Researcher: The target is an AsnC family transcriptional regulator from Nitrosopumilus sp. b1.

Target sequence: MIGAYVLLNCKKGNEKKITELLKQIKEVKEAQCIDGPYNLIIKLESESKEKLHRVITWKIRKLEDVKATFTLRYDEESDACEDF

Starting minibinder: GLVLLSRVEFDGNIFETFFDPDEEELVIRVRPKKHKLGEDADPYPKDGRPVRARAEFDPAKNLLTVRIRYLPQ

A model of the two together, with the target as the first chain:
């Protein structure tokens, strides 16, 4: 399982609307409004990097009210089993 | 020094966003709890403004720091 955290800069006043749209996307597992120049944060999970990339590029970045994104990717198997 | 703009706990991680007035950069700091976060930061400003990002992970502090600079147009 592959995942990412995406921070979004969404048009002020539309954060609630965008949060609800994002939650309808299968790969979006959590979404939360935050303060600052990035005013939304979401968690994505998928079986493949290709599918995850397509969701970000075509379903998230295409939203009119999304002005910018910042993505941090992770591998799900890294559950700190190797850090003692 | 860094000016704190936002601090949030999300999915068990602490995300902090700062502005660095000396470097004129946005700074994102994460202490990963659950997953090893990749250094493949991907800032995407839709308005076409040039941007540069760099990421550093400090394993001694378990701290990922990402610096994002919006370049002059």
């Amino acid at each position: 399982m592959i995942g990412a955290y995406v921070l979004l800069n969404c048009k002020k006043g539309n954060e609630k609307k965008i949060t609800e749209l994002l939650k309808q996307i299968k790969e979006v597992k959590e979404a939360q409004c935050i303060d600052g120049p990035y005013n939304l944060i979401i968690k994505l999970e998928s079986e493949s990097k290709e599918k995850l990339h397509r969701v970000i590029t075509w379903k998230i970045r295409k939203l009119e009210d999304v002005k910018a994104t910042f993505t941090l990717r992770y591998d799900e198997e890294s559950d700190a089993c190797e850090d003692f | 020094g860094l000016v704190l703009l936002s601090r949030v706990e999300f999915d068990g991680n602490i995300f902090e966003t700062f502005f660095d007035p000396d470097e004129e950069e946005l700074v994102i700091r994460v202490r990963p709890k659950k997953h090893k976060l990749g250094e493949d930061a991907d800032p995407y400003p839709k308005d076409g403004r040039p941007v540069r990002a760099r990421a550093e992970f400090d394993p001694a502090k378990n701290l990922l720091t990402v610096r994002i600079r919006y370049l002059p147009q």

Modeller: All the structures and binding outcomes here are computer predictions, not measurements.

Researcher: Would you expect Gly38→Ser, in a binder loop, to help engage the target?

Modeller: No, predicted engagement seems unaffected. Glycine and serine both make a backbone hydrogen bond with the target's Arg73, which needs no particular side chain. The starting design remains the baseline.

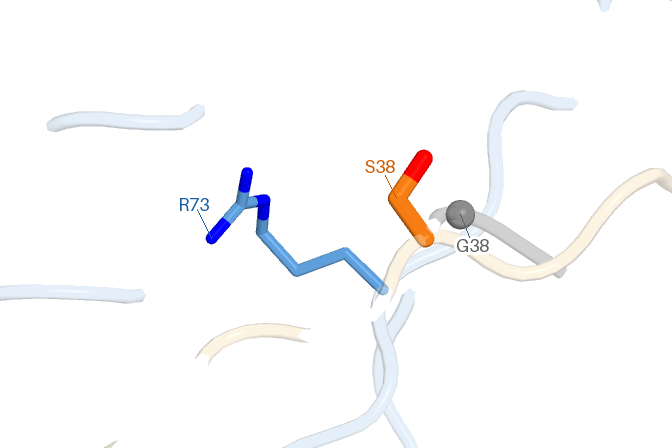
Gly38→Ser beside target Arg73, with the old side chain gray, the new one orange and target residues blue. These views use one predicted model apiece and draw its polar contacts as dashes; the text follows the consensus of the predictions, so the two can differ.

Researcher: Does Tyr70→Trp, in the binder's fifth strand, give better affinity than the baseline has?

Modeller: No, computed affinity is about equal, so tyrosine stays. It hydrogen-bonds to the target's Tyr38, while tryptophan finds no stable contact. That bond appears dispensable.

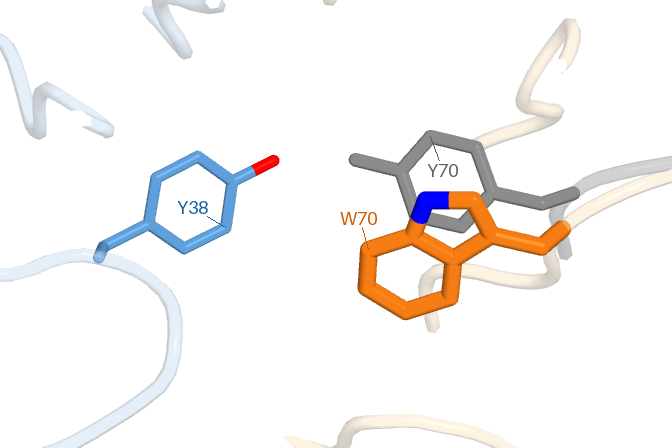
Tyr70→Trp with target Tyr38.

Researcher: Tell me whether Phe15→Tyr, in the second strand, gains or loses affinity.

Modeller: It loses predicted affinity and is dropped. Phenylalanine rests against the target's Tyr5 and Ile41, but tyrosine keeps only Ile41. The added hydroxyl may be awkward in this largely nonpolar spot, and a new contact between binder His35 and target Tyr5 does not make up for it.

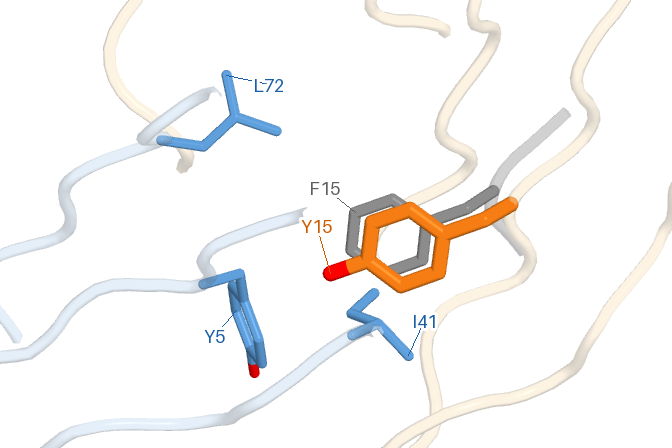
Phe15→Tyr with target Tyr5, Ile41 and Leu72.

Researcher: Do Asp11→Arg, Asn13→Ile and Lys46→Glu together strengthen binding?

Modeller: No, modelled binding gets weaker, and none is kept. In its loop, Asp11 hydrogen-bonds to target Tyr5 and forms a salt bridge with target Lys43. Arginine pairs with the target's Glu30 instead, but puts a positive charge beside Lys43. On the second strand, Ile13 touches Tyr5 without asparagine's hydrogen bond. In another loop, Glu46 loses lysine's hydrogen bonds to the target backbone at Arg61, Leu63, Val66 and Lys67. Any of these could contribute.

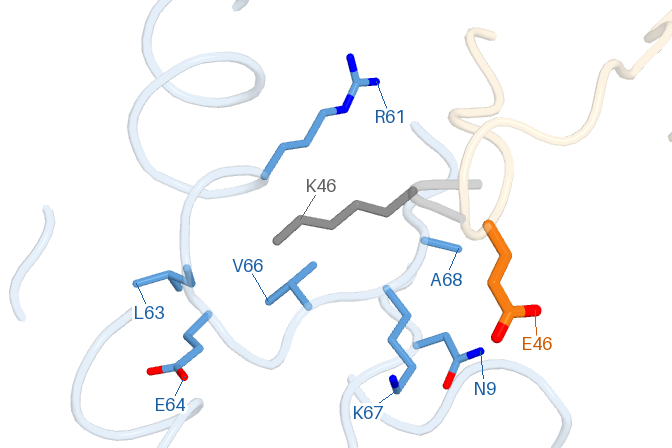
Lys46→Glu with target Arg61, Leu63, Val66 and Lys67.

Researcher: Suppose His35→Leu, Lys46→Asp and Val66→Met were present. Would this become a poorer binder?

Modeller: Yes, a poorer one in the prediction, so the baseline holds. Leu35, in a loop, adds target Tyr5 to histidine's contact with Tyr74, and Met66, in the fifth strand, adds target Leu72 to valine's contact with Phe70. But Asp46 forfeits lysine's hydrogen bonds, binder Leu37 leaves target Tyr5 and Tyr74, and binder Gly38 loses its bond to Arg73. An acid may be ill suited to the backbone carbonyls that Lys46 reaches, though this round cannot isolate that.

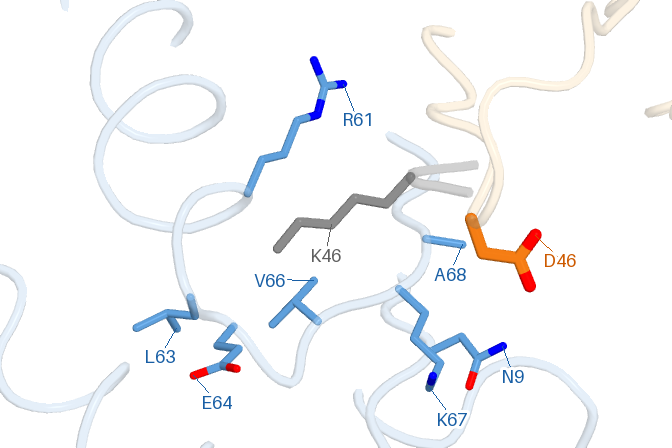
Lys46→Asp with target Arg61, Leu63, Val66, Lys67 and Ala68.

Researcher: For the loop replacement Lys36→Arg, which way does binding move?

Modeller: Neither way appreciably, as computed, and lysine stays. It only grazes the target's Tyr74 and Asp75, and arginine likewise only brushes Tyr74, Asp83 and Phe84. Neither long, positive side chain takes hold.

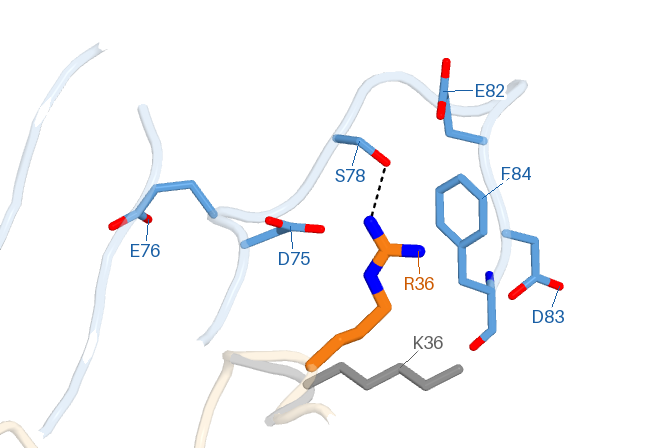
Lys36→Arg near target Asp75, Asp83 and Phe84.

Researcher: Would you expect Ser6→Met, in the first strand, to help engagement?

Modeller: No, it seems unaffected in the model, so serine stays. Its hydrogen bond to the backbone of target Asp35 gives way to methionine lying against Ile34 and Asp35. The added packing may roughly offset that bond and a few contacts lost elsewhere.

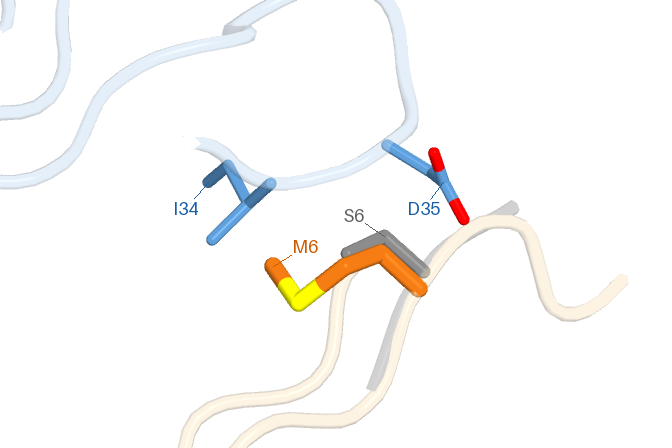
Ser6→Met with target Ile34 and Asp35.

Researcher: Does Asp40→Asn give better affinity than the baseline?

Modeller: No, expected affinity is about equal, and aspartate remains. This loop residue forms a salt bridge with the target's Arg73, while neutral asparagine simply rests against it. The charge pairing seems to add little.

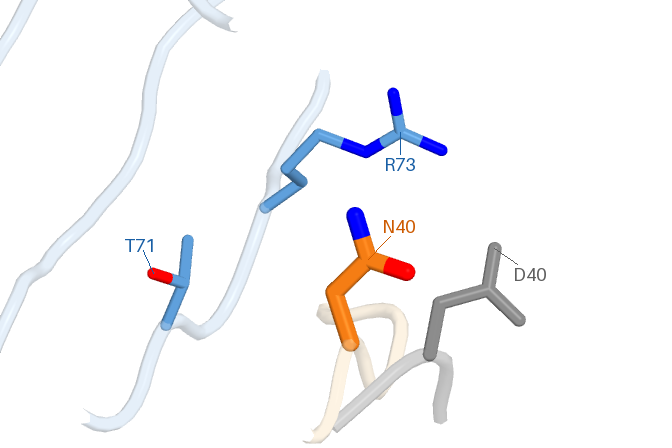
Asp40→Asn with target Thr71 and Arg73.

Researcher: Does the variant with Leu5→Phe, Asn13→His and Asp42→Thr gain or lose affinity?

Modeller: Neither; predicted affinity is essentially unchanged, and the set is not adopted. Phe5, in the first strand, covers target Gly36 as well as leucine's partner, Pro37. His13 preserves the hydrogen bond to target Tyr5. In the loop, Thr42 gives up the salt bridge to target Arg61 but keeps the backbone bond with Thr71. Small gains and losses could be cancelling.

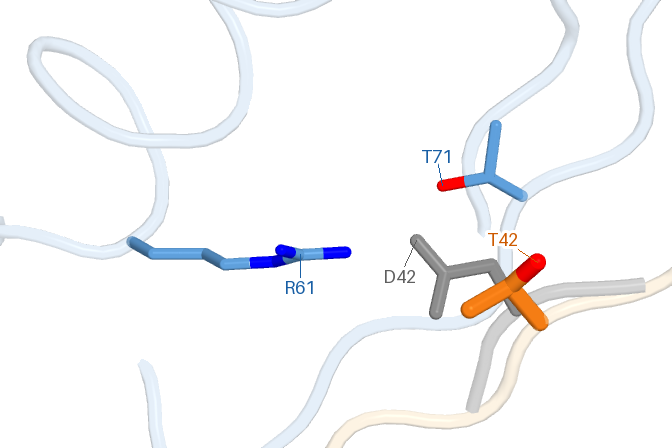
Asp42→Thr with target Arg61 and Thr71.

Researcher: Does Leu5→Ile strengthen binding?

Modeller: No, modelled binding stays about the same, and leucine is retained. Both isomers sit against the target's Pro37, which seems to accept nonpolar partners of various shapes.

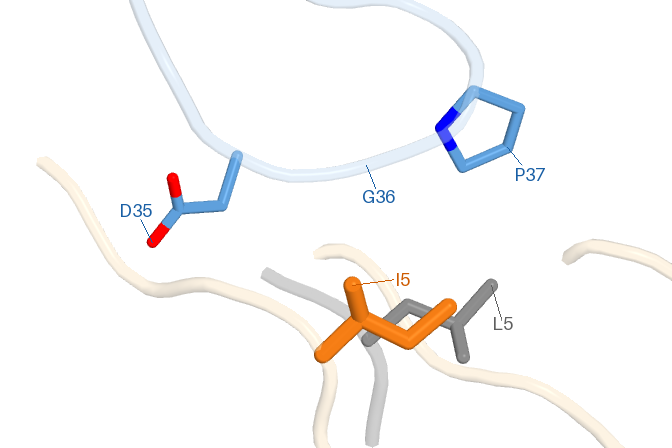
Leu5→Ile with target Asp35, Gly36 and Pro37.

Researcher: Suppose the first strand carried Val8→Trp, Glu9→Leu and Phe10→Gln. Would the binder be poorer?

Modeller: Yes, it is predicted to be far poorer, and all three are discarded. In the baseline, Val8 meets target Ile34, Glu9 skims Gln32, and Phe10 nestles among Tyr5, Glu30, Gln32, Ile41, Ile42 and Lys43. The variant cannot be placed reliably on the target, so its contacts are unknown. Losing that well-surrounded ring is a plausible cause, but so is crowding by tryptophan.

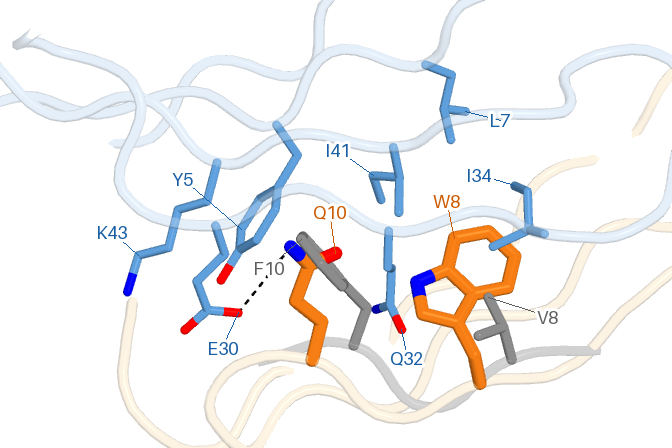
Phe10→Gln and Val8→Trp with target Tyr5, Glu30, Gln32, Ile34, Ile41 and Lys43.

Researcher: For Leu64→Phe, in the fifth strand, what is the direction of any change in binding?

Modeller: There is no clear computed change, so leucine stays. Either side chain touches the target's Leu72, and the larger ring finds no additional partner.

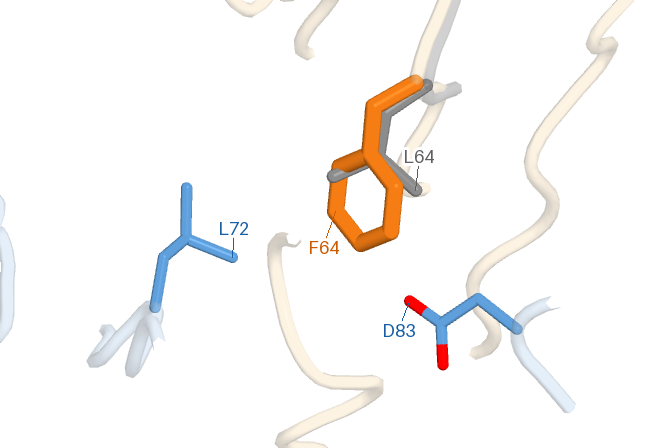
Leu64→Phe with target Leu72 and Asp83.

Researcher: Would you expect Lys46→Leu to help the binder engage?

Modeller: No, predicted engagement is about the same, and lysine is kept. Leucine loses all its hydrogen bonds to the target and makes only glancing contact with Lys67 and Ala68. Losing those bonds therefore seems insufficient to explain the setbacks with Glu46 and Asp46. The negative charge or the accompanying replacements are likelier causes.

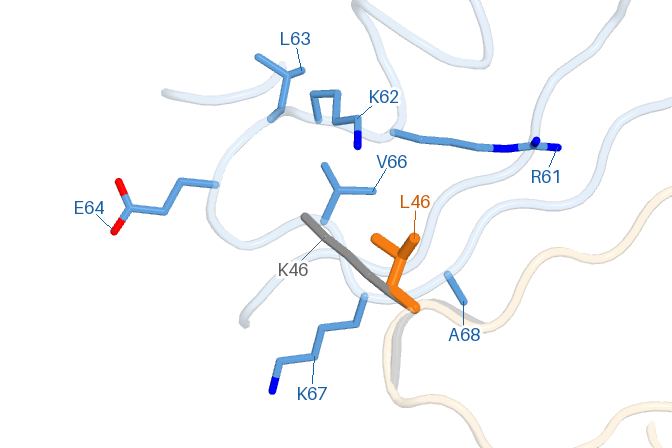
Lys46→Leu with target Arg61, Leu63, Val66, Lys67 and Ala68.

Researcher: Does His35→Pro give better affinity than the baseline?

Modeller: Yes, predicted affinity is better, and this becomes the baseline. Histidine leans on target Tyr74, whereas proline lies against Asp75 and makes a backbone hydrogen bond with it. Its neighbours engage too: binder Lys34 touches target Tyr74 and forms a salt bridge with Glu76, and binder Lys36 pairs with Asp75. Proline restricts the backbone, so it may settle the loop along this acidic stretch. The gain comes despite a few lost contacts, including binder Tyr70's bond to target Tyr38.

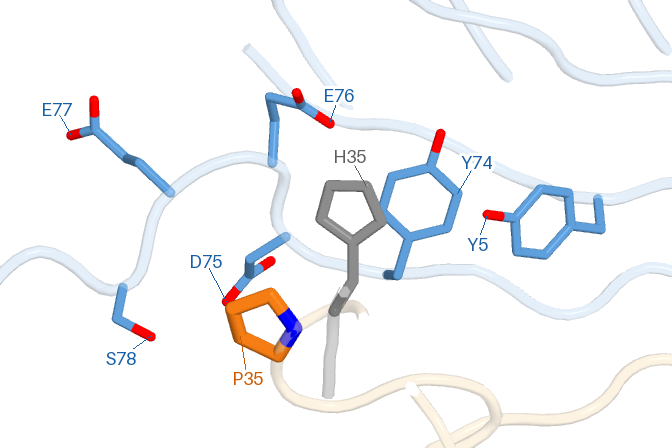
His35→Pro with target Tyr74, Asp75 and Glu76.

Researcher: With Pro35 in place, does Gly38→Ser gain or lose affinity?

Modeller: It loses affinity in the model, so glycine stays. The backbone bond to target Arg73 survives, but binder Pro35 and Lys36 both lose their hold on target Asp75. The same replacement is neutral in the starting design, which suggests that this version of the loop depends more on glycine's flexibility.

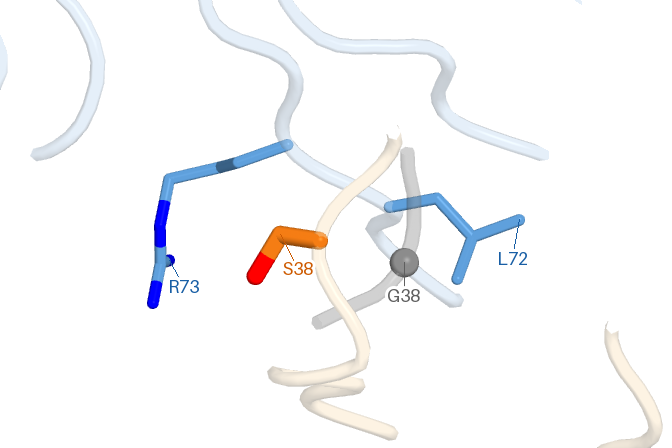
Gly38→Ser with target Leu72 and Arg73.

Researcher: Do Phe10→Leu, Ile28→Phe and Lys34→Gln strengthen binding?

Modeller: No, computed binding gets weaker, and the baseline stands. Leu10 keeps most of phenylalanine's partners but misses target Ile42. Phe28, in the third strand, meets target Leu7 and Tyr38 in place of Phe70. Gln34 trades the salt bridge with target Glu76 for a hydrogen bond to Tyr5, and binder Pro35 slips off Asp75. The cost cannot be assigned to one replacement.

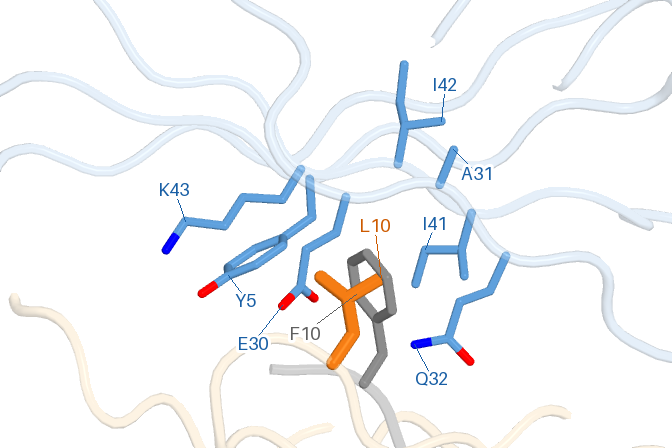
Phe10→Leu with target Tyr5, Glu30, Gln32, Ile41, Ile42 and Lys43.

Researcher: Suppose Phe10→His were the only replacement. Would the binder be poorer?

Modeller: Yes, much poorer by prediction, so Phe10 stays. Histidine still touches target Tyr5 and Ile41 and even hydrogen-bonds to Glu30 and Gln32, but it loses Ile42 and Lys43. Binder Pro35 and Lys36 also let go of target Asp75. I infer that this site needs a large nonpolar side chain more than hydrogen bonds, which fits the leucine and glutamine variants too.

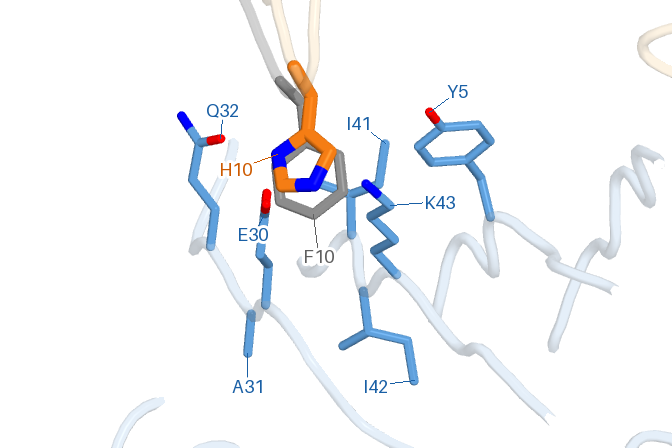
Phe10→His with target Tyr5, Glu30, Gln32, Ile41, Ile42 and Lys43.

Researcher: For the loop replacements Pro32→Thr, Gly38→Ser and Glu39→Ile together, which way does binding move?

Modeller: Upward: predicted binding improves, and all three enter the baseline. Position 32 has no lasting target contact before or after, and Ser38 keeps the backbone bond to target Arg73. Glu39 hardly reaches Arg73, whereas Ile39 settles against target Phe70, a good match for a nonpolar side chain. Binder Asp40 gains a backbone bond with target Thr71, and binder Leu26 and Ile28 meet target Tyr38. Meanwhile, binder Ala41 leaves Phe70, and binder Lys36 and Asp42 lose their salt bridges. Ile39 is a tempting explanation, but the gain belongs to the set, which includes a serine that is unfavorable alone beside Pro35.

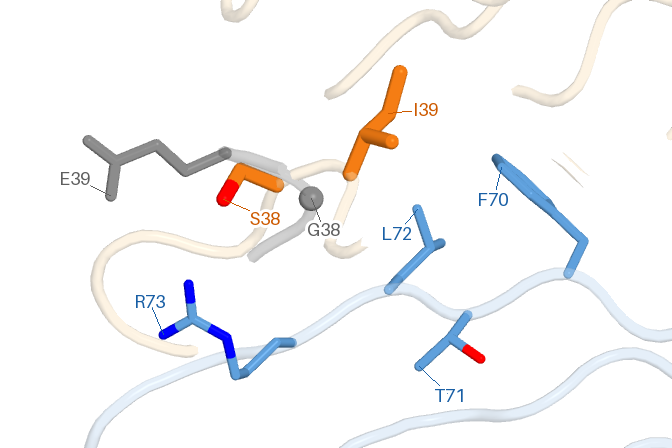
Gly38→Ser and Glu39→Ile with target Phe70, Thr71, Leu72 and Arg73.

Researcher: Would you expect Lys36→Ser to help engagement?

Modeller: Yes, it should help according to the prediction, and it is carried forward. In this baseline, lysine only skirts target Arg73, Tyr74 and Asp75. Serine hydrogen-bonds to the backbone of Asp75 and engages target Asp79 through both its hydroxyl and its backbone. A short polar side chain probably lets the loop sit close. That apparently outweighs losing binder Lys34's salt bridge with Glu76 and Pro35's backbone bond with Asp75.

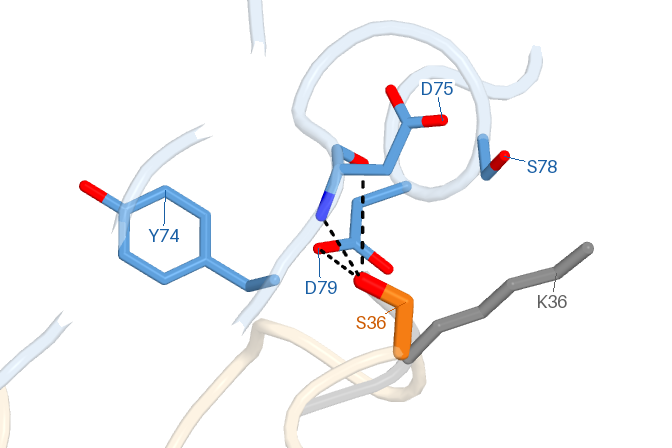
Lys36→Ser with target Tyr74, Asp75, Ser78 and Asp79.

Researcher: Which design is best overall?

Modeller: The one carrying Pro32→Thr, His35→Pro, Lys36→Ser, Gly38→Ser and Glu39→Ile, all in one loop. It is predicted to bind far better than the starting design, and its interface is modelled with confidence.

Final sequence: GLVLLSRVEFDGNIFETFFDPDEEELVIRVRTKKPSLSIDADPYPKDGRPVRARAEFDPAKNLLTVRIRYLPQ

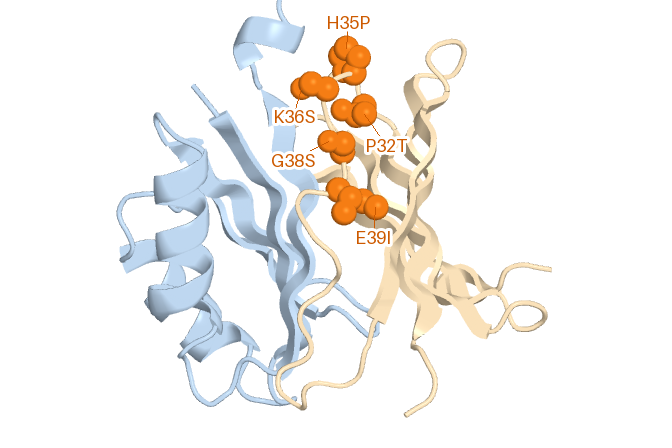
The final complex, with the target pale blue, the binder pale orange and side chains that differ from the start as orange spheres.

Researcher: What does this target want from a binder?

Modeller: The predictions favor nonpolar rings on the target's sheet around Tyr5 and Ile41: phenylalanine at binder positions 10 and 15. Beside them, Asp11 and Asn13 supply hydrogen bonds to Tyr5. Binder Leu26, Ile28, Ile39, Val66 and Ile68 provide nonpolar cover for the patch around target Tyr38 and Phe70.

They also favor a loop that follows the target from Thr69 to Asp79, with backbone bonds from binder positions 38, 40 and 44, proline at 35 and a small hydrogen-bonding serine at 36. Ser38 is supported only together with Thr32 and Ile39.

Extra bulk at binder positions 5, 6, 64 or 70 brings no predicted benefit, and the salt bridges from 40 and 42 look optional. The predictions argue against a polar residue at 10, an added hydroxyl at 15 and, less certainly, an acid at 46.